# Side-chain changes in a nanobody designed against a DUF1492 domain-containing protein

The target is a DUF1492 domain-containing protein with the sequence: MNAKEYLNQARHLNNRIKSFQNELDYINTIALGPSGPSYGPDKIKQQPNLEAPFVRYIDKIMELENIIQDEISKLIKLKQDIAQTIAEVGDAKLEIILRERYINCRNWEDIAIDLAYSQVYIYKLHQKAIKLIKVPEEYLMKY

The starting nanobody, numbered sequentially rather than by an antibody scheme, is: DVQLQASGGGSVQAGGSLRLSCVASQNISDFYSIGWYRQVPGSQRERVALIFDGRLIYAGSVEGRFTISRDNAKNSIYLQMNNLKPEDSAVYYCRALGSRAYWGQGTQVTVSS

Here is the predicted structure of the unmutated complex.
């Protein structure tokens, strides 16, 4: 993969996690109506027909929670790898811009405001910084 | 009752490839999730690759090397395992989550250094 694809991996994974978290919140809202989690599987065995949709939701909730935990662990490791790669650029100004964009997942407009740079200057620095990124070999092997 | 039949295990050298198959007795789109778990003796089963509501999810240790796929016409899922490492050696289980969890029989994968 190229340098921009490599750097964007953390942003894409962060968005995917947020999407799963929103889905979990929605499912919890449905499951947590007046009947909430106090209708766990053990209580549902006594009234199976009334609680069938909740039983399916609890299994999906547990699966989704485990998925979210795994994805967060991948994100932490991925951000550490990307941060190390950014640190090898060797120019403090370029490194700051890359970290704000690709580690802290900030919009370019917000980065420009906080650093007091024009959008044109940010674009120029970003183009220069991308050319200096050396994608780690383990990410070159991913298809 | 849902039946899952896993196959395709075997022995390979490090860097080699294997393809696991799992055939379900019903339409695989009926499951909330379906995928592969593995277990090394003395450890808990761990998730390897999953199709969750149409989305593909991989353990970090296999991402980029393993590919899960499905064939709805054959009620089957597959795990293509490339660039195998000795630490991938385990019993691999096919699992489906519908009204409850359904497990297939294990298939042994052994990767020699």

All structures and outcomes described here come from computational prediction, and none has been measured.

## The CDR1 and CDR2 contacts

The first candidate changes binder tyrosine 32 to tryptophan and phenylalanine 52 to lysine, and predicted binding is greatly reduced from the baseline, here the starting design. In CDR1, Tyr32 hydrogen-bonds to target Arg56 and rests against target Lys60. In CDR2, Phe52 nestles among target Lys60, Glu63, Leu64 and Ile67. The candidate has no reliable bound structure, so its contacts are unknown, but a charged lysine plausibly suits this partly nonpolar patch poorly.

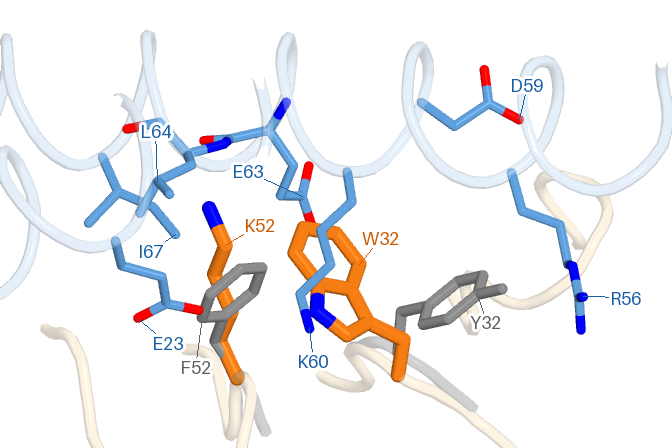
Phenylalanine 52 to lysine and tyrosine 32 to tryptophan, overlaid on the baseline pose, with old side chains gray, new ones orange and target residues, including Arg56, Lys60 and Ile67, blue. Throughout, dashed lines are the polar contacts of just the one model drawn; the description keeps to bonds found in a majority of the models.

Changing isoleucine 57 to valine and alanine 59 to proline, both in CDR2, sends computed binding far down. Ile57 lies against target Phe20 and Ile67, while Ala59 only grazes target Lys74. Valine removes just a methyl group, whereas proline constrains the backbone and seems the likelier disruption, although the candidate cannot be placed well enough to confirm this.

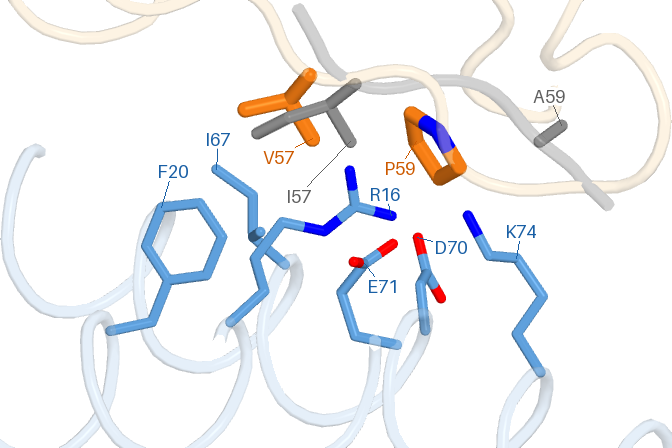
Isoleucine 57 to valine and alanine 59 to proline, with target Phe20, Ile67 and Lys74.

The next candidate changes alanine 59 to glutamate and leucine 97 to tyrosine, and comes out far behind in the prediction. Leu97, in CDR3, sits against target Asp59 and Glu63. Glutamate could in principle pair with target Lys74, but no dependable complex emerges. Either the added charge or the long phenolic side chain may be responsible.

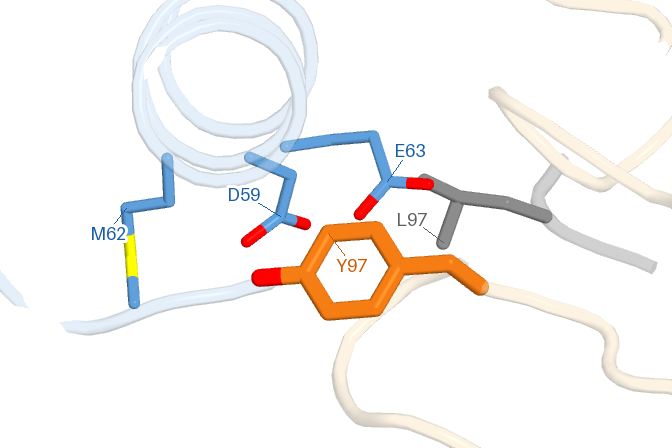
Leucine 97 to tyrosine, with target Asp59, Met62 and Glu63.

## The CDR3 salt bridge and the CDR2 backbone

Leucine 56 to proline, together with arginine 95 to leucine, gives a large predicted loss. In the baseline, the backbone of binder Leu56 hydrogen-bonds to target Arg16, and Arg95 forms a salt bridge with target Glu63. The new contacts are unresolved, but leucine cannot replace that charge, and proline may distort the bonded backbone.

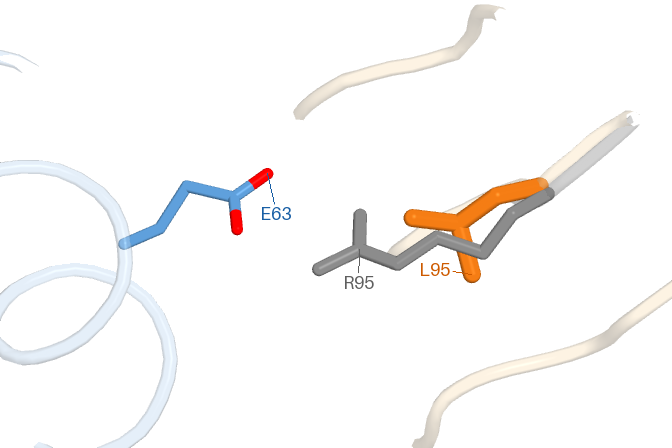
Arginine 95 to leucine, overlaid on the baseline pose beside target Glu63.

With tyrosine 58 to tryptophan and arginine 95 to tryptophan, computed binding goes down sharply. Binder Tyr58 bonds to target Lys74 through its backbone, which tryptophan could also do. At position 95, however, a bulky neutral ring replaces the charged partner of target Glu63. This may explain why the candidate finds no convincing position on the target.

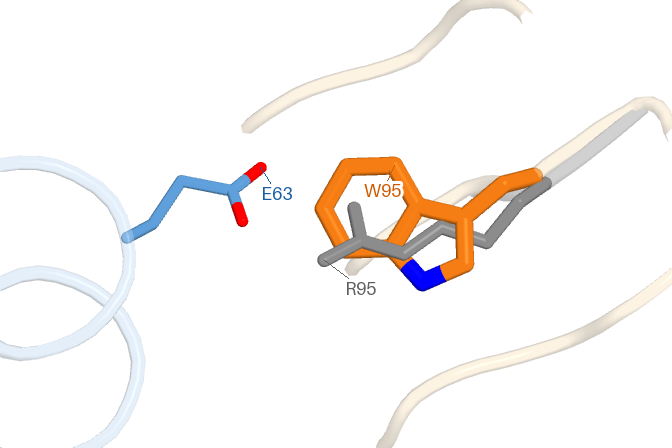
Arginine 95 to tryptophan, overlaid on the baseline pose beside target Glu63.

## The loops facing target Phe20, Glu23 and Lys60

Changing arginine 55 to phenylalanine and tyrosine 58 to valine greatly reduces predicted binding. Arg55, in CDR2, leans on target Phe20 and forms a salt bridge with target Glu23. Phenylalanine might be expected to stack with Phe20, yet no trustworthy arrangement results. The rigid ring may fit badly, or valine may shift the backbone that bonds to target Lys74.

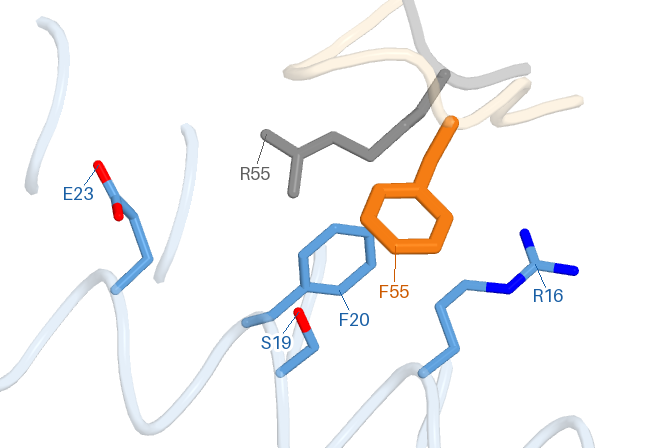
Arginine 55 to phenylalanine, with target Arg16, Ser19, Phe20 and Glu23.

A candidate carrying phenylalanine 52 to glutamate and serine 99 to alanine falls far behind in the prediction. Ser99, in CDR3, merely brushes target Asp59, so suspicion rests mainly on position 52. Although the binding mode is uncertain, glutamate would remove the ring covering target Leu64 and Ile67 and bring negative charge close to target Glu63.

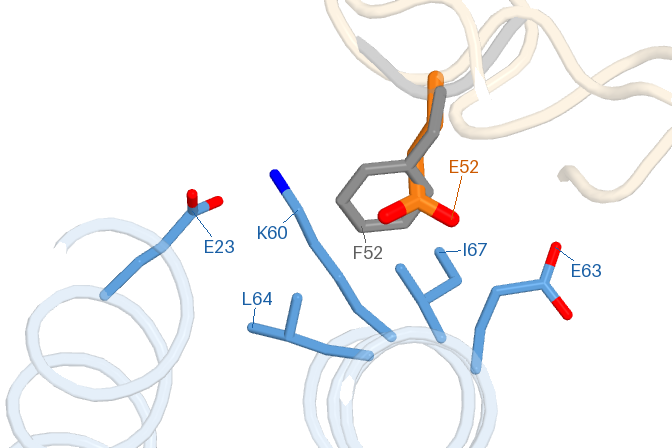
Phenylalanine 52 to glutamate, overlaid on the baseline pose among target Lys60, Glu63, Leu64 and Ile67.

Tyrosine 32 to glutamate with arginine 55 to aspartate produces a large predicted loss. An acid at binder position 32 looks complementary to target Arg56 and Lys60, but it gives up the ring that lies along their side chains. Aspartate at 55 would meanwhile face a like charge in target Glu23. Without a reliable complex, either explanation remains possible.

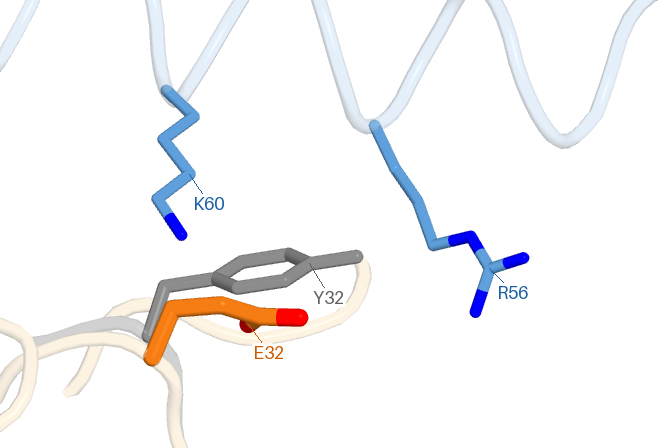
Tyrosine 32 to glutamate, overlaid on the baseline pose with target Arg56 and Lys60.

When tyrosine 32 changes to alanine and serine 33 to valine, computed binding drops steeply. Alanine retains little of the surface that met target Arg56 and Lys60, and valine lacks the hydroxyl available to Ser33 for its hydrogen bond with target Glu63. The new interface is undefined, and CDR1 has probably lost its hold at both positions.

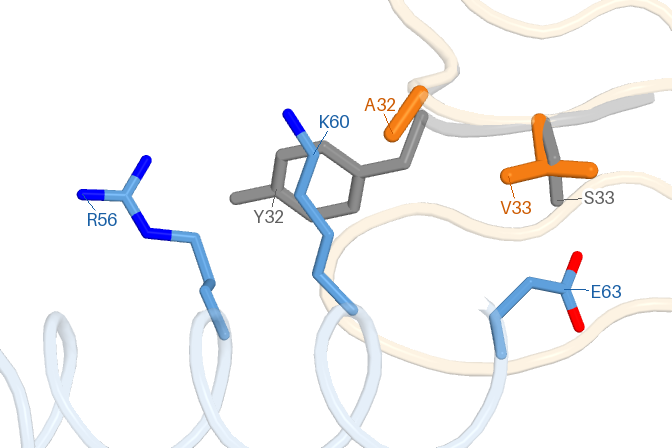
Tyrosine 32 to alanine and serine 33 to valine, overlaid on the baseline pose with target Arg56, Lys60 and Glu63.

Arginine 55 to isoleucine and tyrosine 58 to lysine together leave predicted binding much reduced. Branched isoleucine may sit awkwardly where the flexible arginine met target Phe20 and Glu23. Lysine adds a positive charge at a residue whose backbone bonds to target Lys74, so repulsion is also possible. The modelled complex is too uncertain to distinguish these effects.

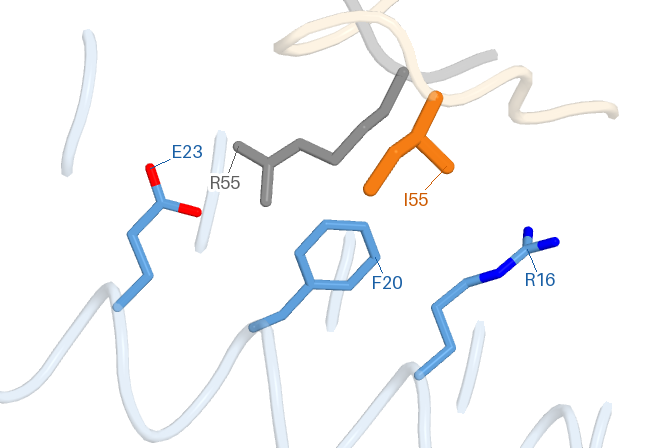
Arginine 55 to isoleucine, with target Arg16, Phe20 and Glu23.

## The contacts with target Arg16, Asp59 and Glu63

The next candidate changes leucine 56 to glutamate and arginine 95 to isoleucine, at a large predicted loss. Glutamate might attract target Arg16, but the existing bond there uses the binder backbone and needs no acidic side chain. Isoleucine removes the salt bridge to target Glu63, a plausible reason why no credible bound arrangement is found.

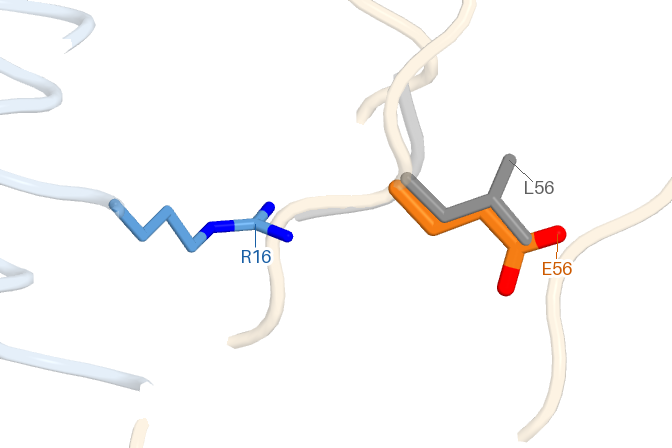
Leucine 56 to glutamate, overlaid on the baseline pose beside target Arg16.

Changing both arginine 55 and leucine 97 to asparagine takes computed binding far below the baseline. The original side chains meet target Phe20 and Glu23, and target Asp59 and Glu63, respectively. Short polar amides may fit these surfaces less well, but their contacts cannot be established, and the old ones do not reveal which change matters.

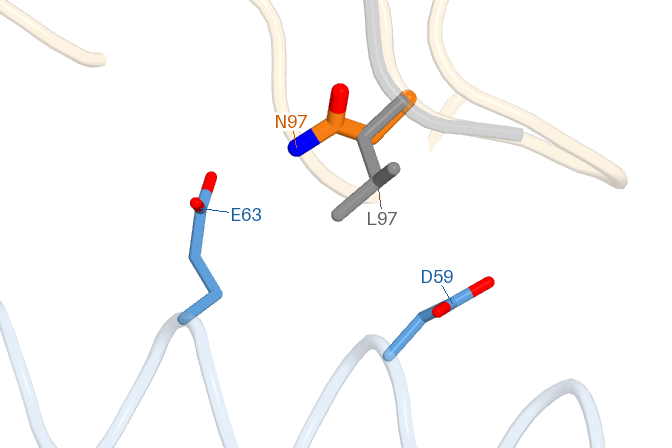
Leucine 97 to asparagine, overlaid on the baseline pose with target Asp59 and Glu63.

Leucine 56 to proline with alanine 59 to isoleucine comes out behind in the prediction, though less severely than the preceding candidates. Proline may again disturb the backbone bond to target Arg16, while isoleucine adds bulk where alanine scarcely reached target Lys74. This complex is also uncertain, and the smaller loss is unexplained.

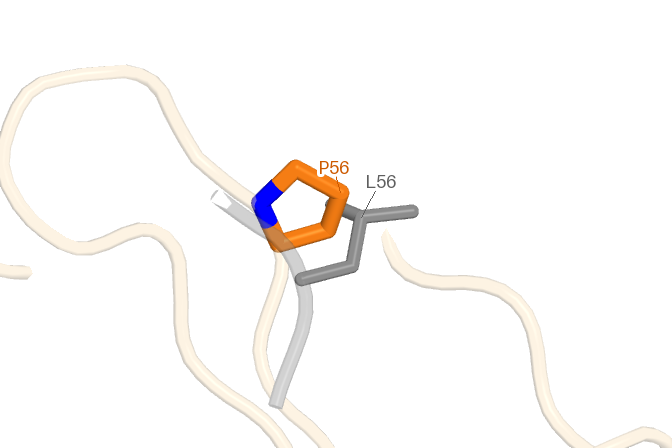
Leucine 56 to proline, with no target residue near enough to be drawn.

For tyrosine 32 to glutamine combined with arginine 95 to tyrosine, predicted binding is greatly reduced. The binder gives up both the ring against target Arg56 and Lys60 and the charge paired with target Glu63. Both replacements can form hydrogen bonds, yet no well-defined interface appears, suggesting that polarity alone is an inadequate substitute.

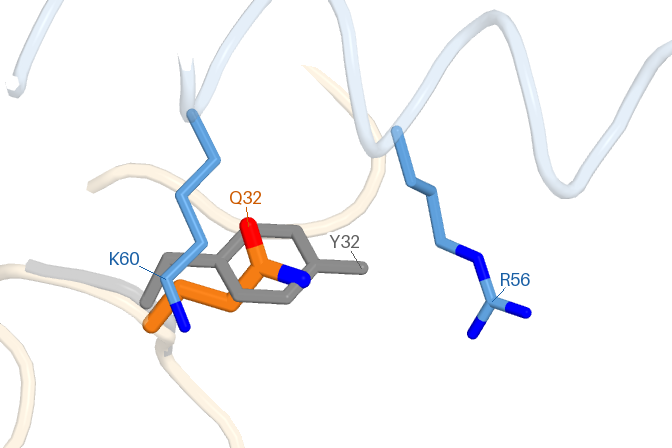
Tyrosine 32 to glutamine, overlaid on the baseline pose with target Arg56 and Lys60.

With isoleucine 57 to valine and leucine 97 to histidine, predicted binding is improved. Val57 stays against target Ile67 but leaves target Phe20, and His97 stays against target Asp59 but leaves target Glu63. Elsewhere, binder Arg47 gains a hydrogen bond to target Asn66 and binder Arg55 gains one to target Ser19, while binder Leu50 eases away from Ile67.

These shifts suggest a small reseating of the nanobody. A compact ring able to donate hydrogen bonds may also suit the acidic surroundings of position 97, though neither change can be credited alone. Because valine is tolerated here, its earlier loss alongside Pro59 more probably reflects the proline. Both changes are carried into the new baseline.

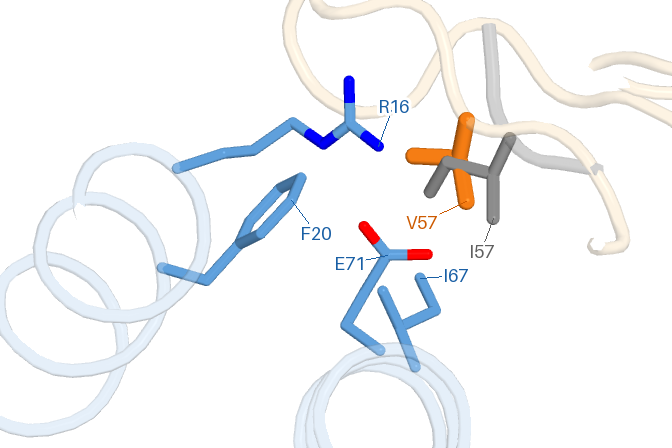
Isoleucine 57 to valine, with target Arg16, Phe20, Ile67 and Glu71.

## Binder Phe52 and its neighbours

On this baseline, changing serine 33 to glycine and phenylalanine 52 to lysine brings a large predicted loss. Glycine has no side chain to bond with target Glu63, and lysine replaces the ring against target Leu64 and Ile67. No reliable complex is obtained. This agrees with the other charged replacements of Phe52, although each came with a second change.

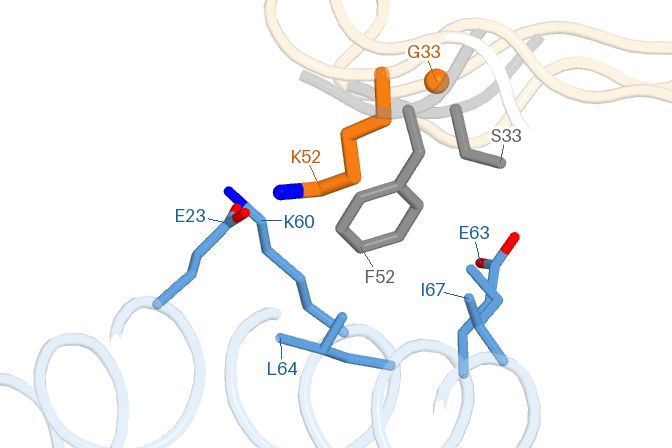
Phenylalanine 52 to lysine and serine 33 to glycine, overlaid on the baseline pose with target Lys60, Glu63, Leu64 and Ile67.

Changing leucine 50 to glycine and arginine 55 to serine, both in CDR2, makes computed binding go up. Leu50 was by now only skimming target Glu63 and Ile67, and Gly50 makes no persistent contact. Ser55 still meets target Phe20 but gives up the contacts with target Ser19 and the salt bridge to target Glu23. Binder Val57 loses Ile67 and now lies against Phe20.

The contacts, mostly losses, do not explain the gain, although smaller residues may let the loop settle more comfortably. The salt bridge from position 55 is evidently dispensable in this setting, so its removal need not have caused the earlier losses. Both changes join the baseline.

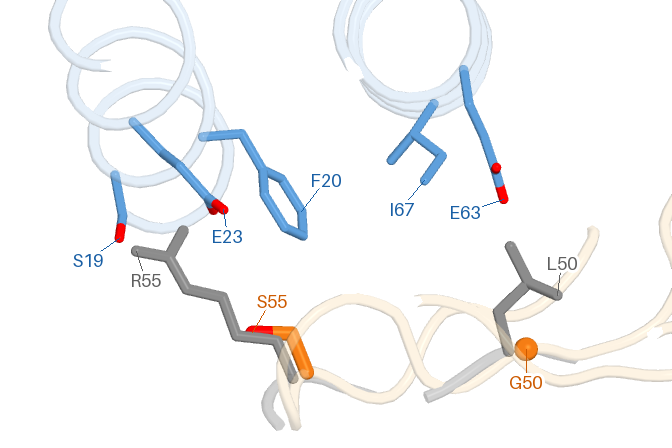
Arginine 55 to serine and leucine 50 to glycine, with target Ser19, Phe20, Glu23, Glu63 and Ile67.

A candidate with aspartate 53 to threonine and valine 57 to methionine comes out far behind that baseline in the prediction. Binder Asp53 sits near the like charge of target Glu23 but forms a salt bridge with target Lys60. Threonine would relieve the repulsion at the cost of the bridge, while the longer methionine may crowd target Phe20. The candidate cannot be placed reliably, and neither change is kept.

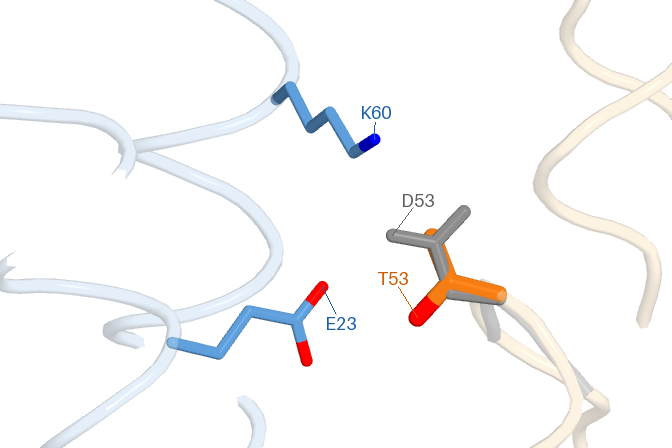
Aspartate 53 to threonine, overlaid on the baseline pose with target Glu23 and Lys60.

## The interface as a whole

The best design carries leucine 50 to glycine, arginine 55 to serine, isoleucine 57 to valine and leucine 97 to histidine. Its predicted binding is greatly improved over the start, and its interface is modelled with moderate confidence.

Its sequence is: DVQLQASGGGSVQAGGSLRLSCVASQNISDFYSIGWYRQVPGSQRERVAGIFDGSLVYAGSVEGRFTISRDNAKNSIYLQMNNLKPEDSAVYYCRAHGSRAYWGQGTQVTVSS

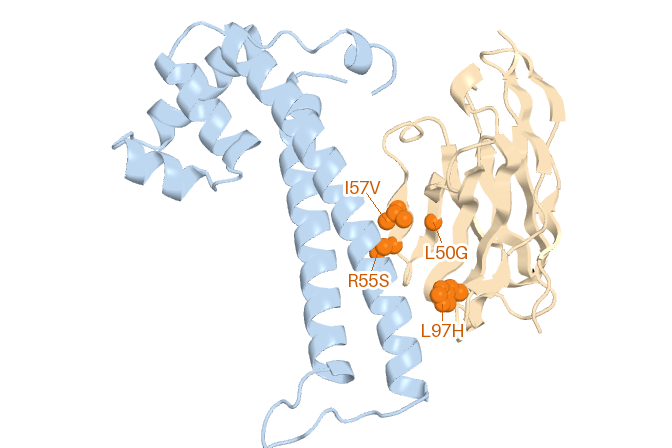
The whole final complex, with the target pale blue, the binder pale orange and side chains that differ from the start as orange spheres.

On this helical surface, the predictions favor an aromatic contact surrounded by matched polar groups. Binder Phe52 covers target Lys60, Glu63, Leu64 and Ile67, while Tyr32 lies along Lys60 and now hydrogen-bonds to its backbone. Target Glu63 is met by a small hydroxyl side chain at binder position 33 and a positive charge at 95. Further salt bridges join binder Asp53 to target Lys60, framework Arg47 to target Asp70, and the binder's own framework Glu63 to target Lys74, although these framework residues are never varied. The backbone at binder positions 56 and 58 bonds to target Arg16 and Lys74.

Around these contacts, the predictions favor compact side chains: glycine at 50, serine at 55 and valine at 57, the latter two against target Phe20, and histidine at 97 against target Asp59. They disfavor candidates that put a charge at 52, remove the charge at 53 or 95, replace Tyr32, Ser33, Leu56 or Tyr58, or introduce proline into CDR2. Because every candidate carries two changes, these preferences are firmer for the combinations than for any single residue.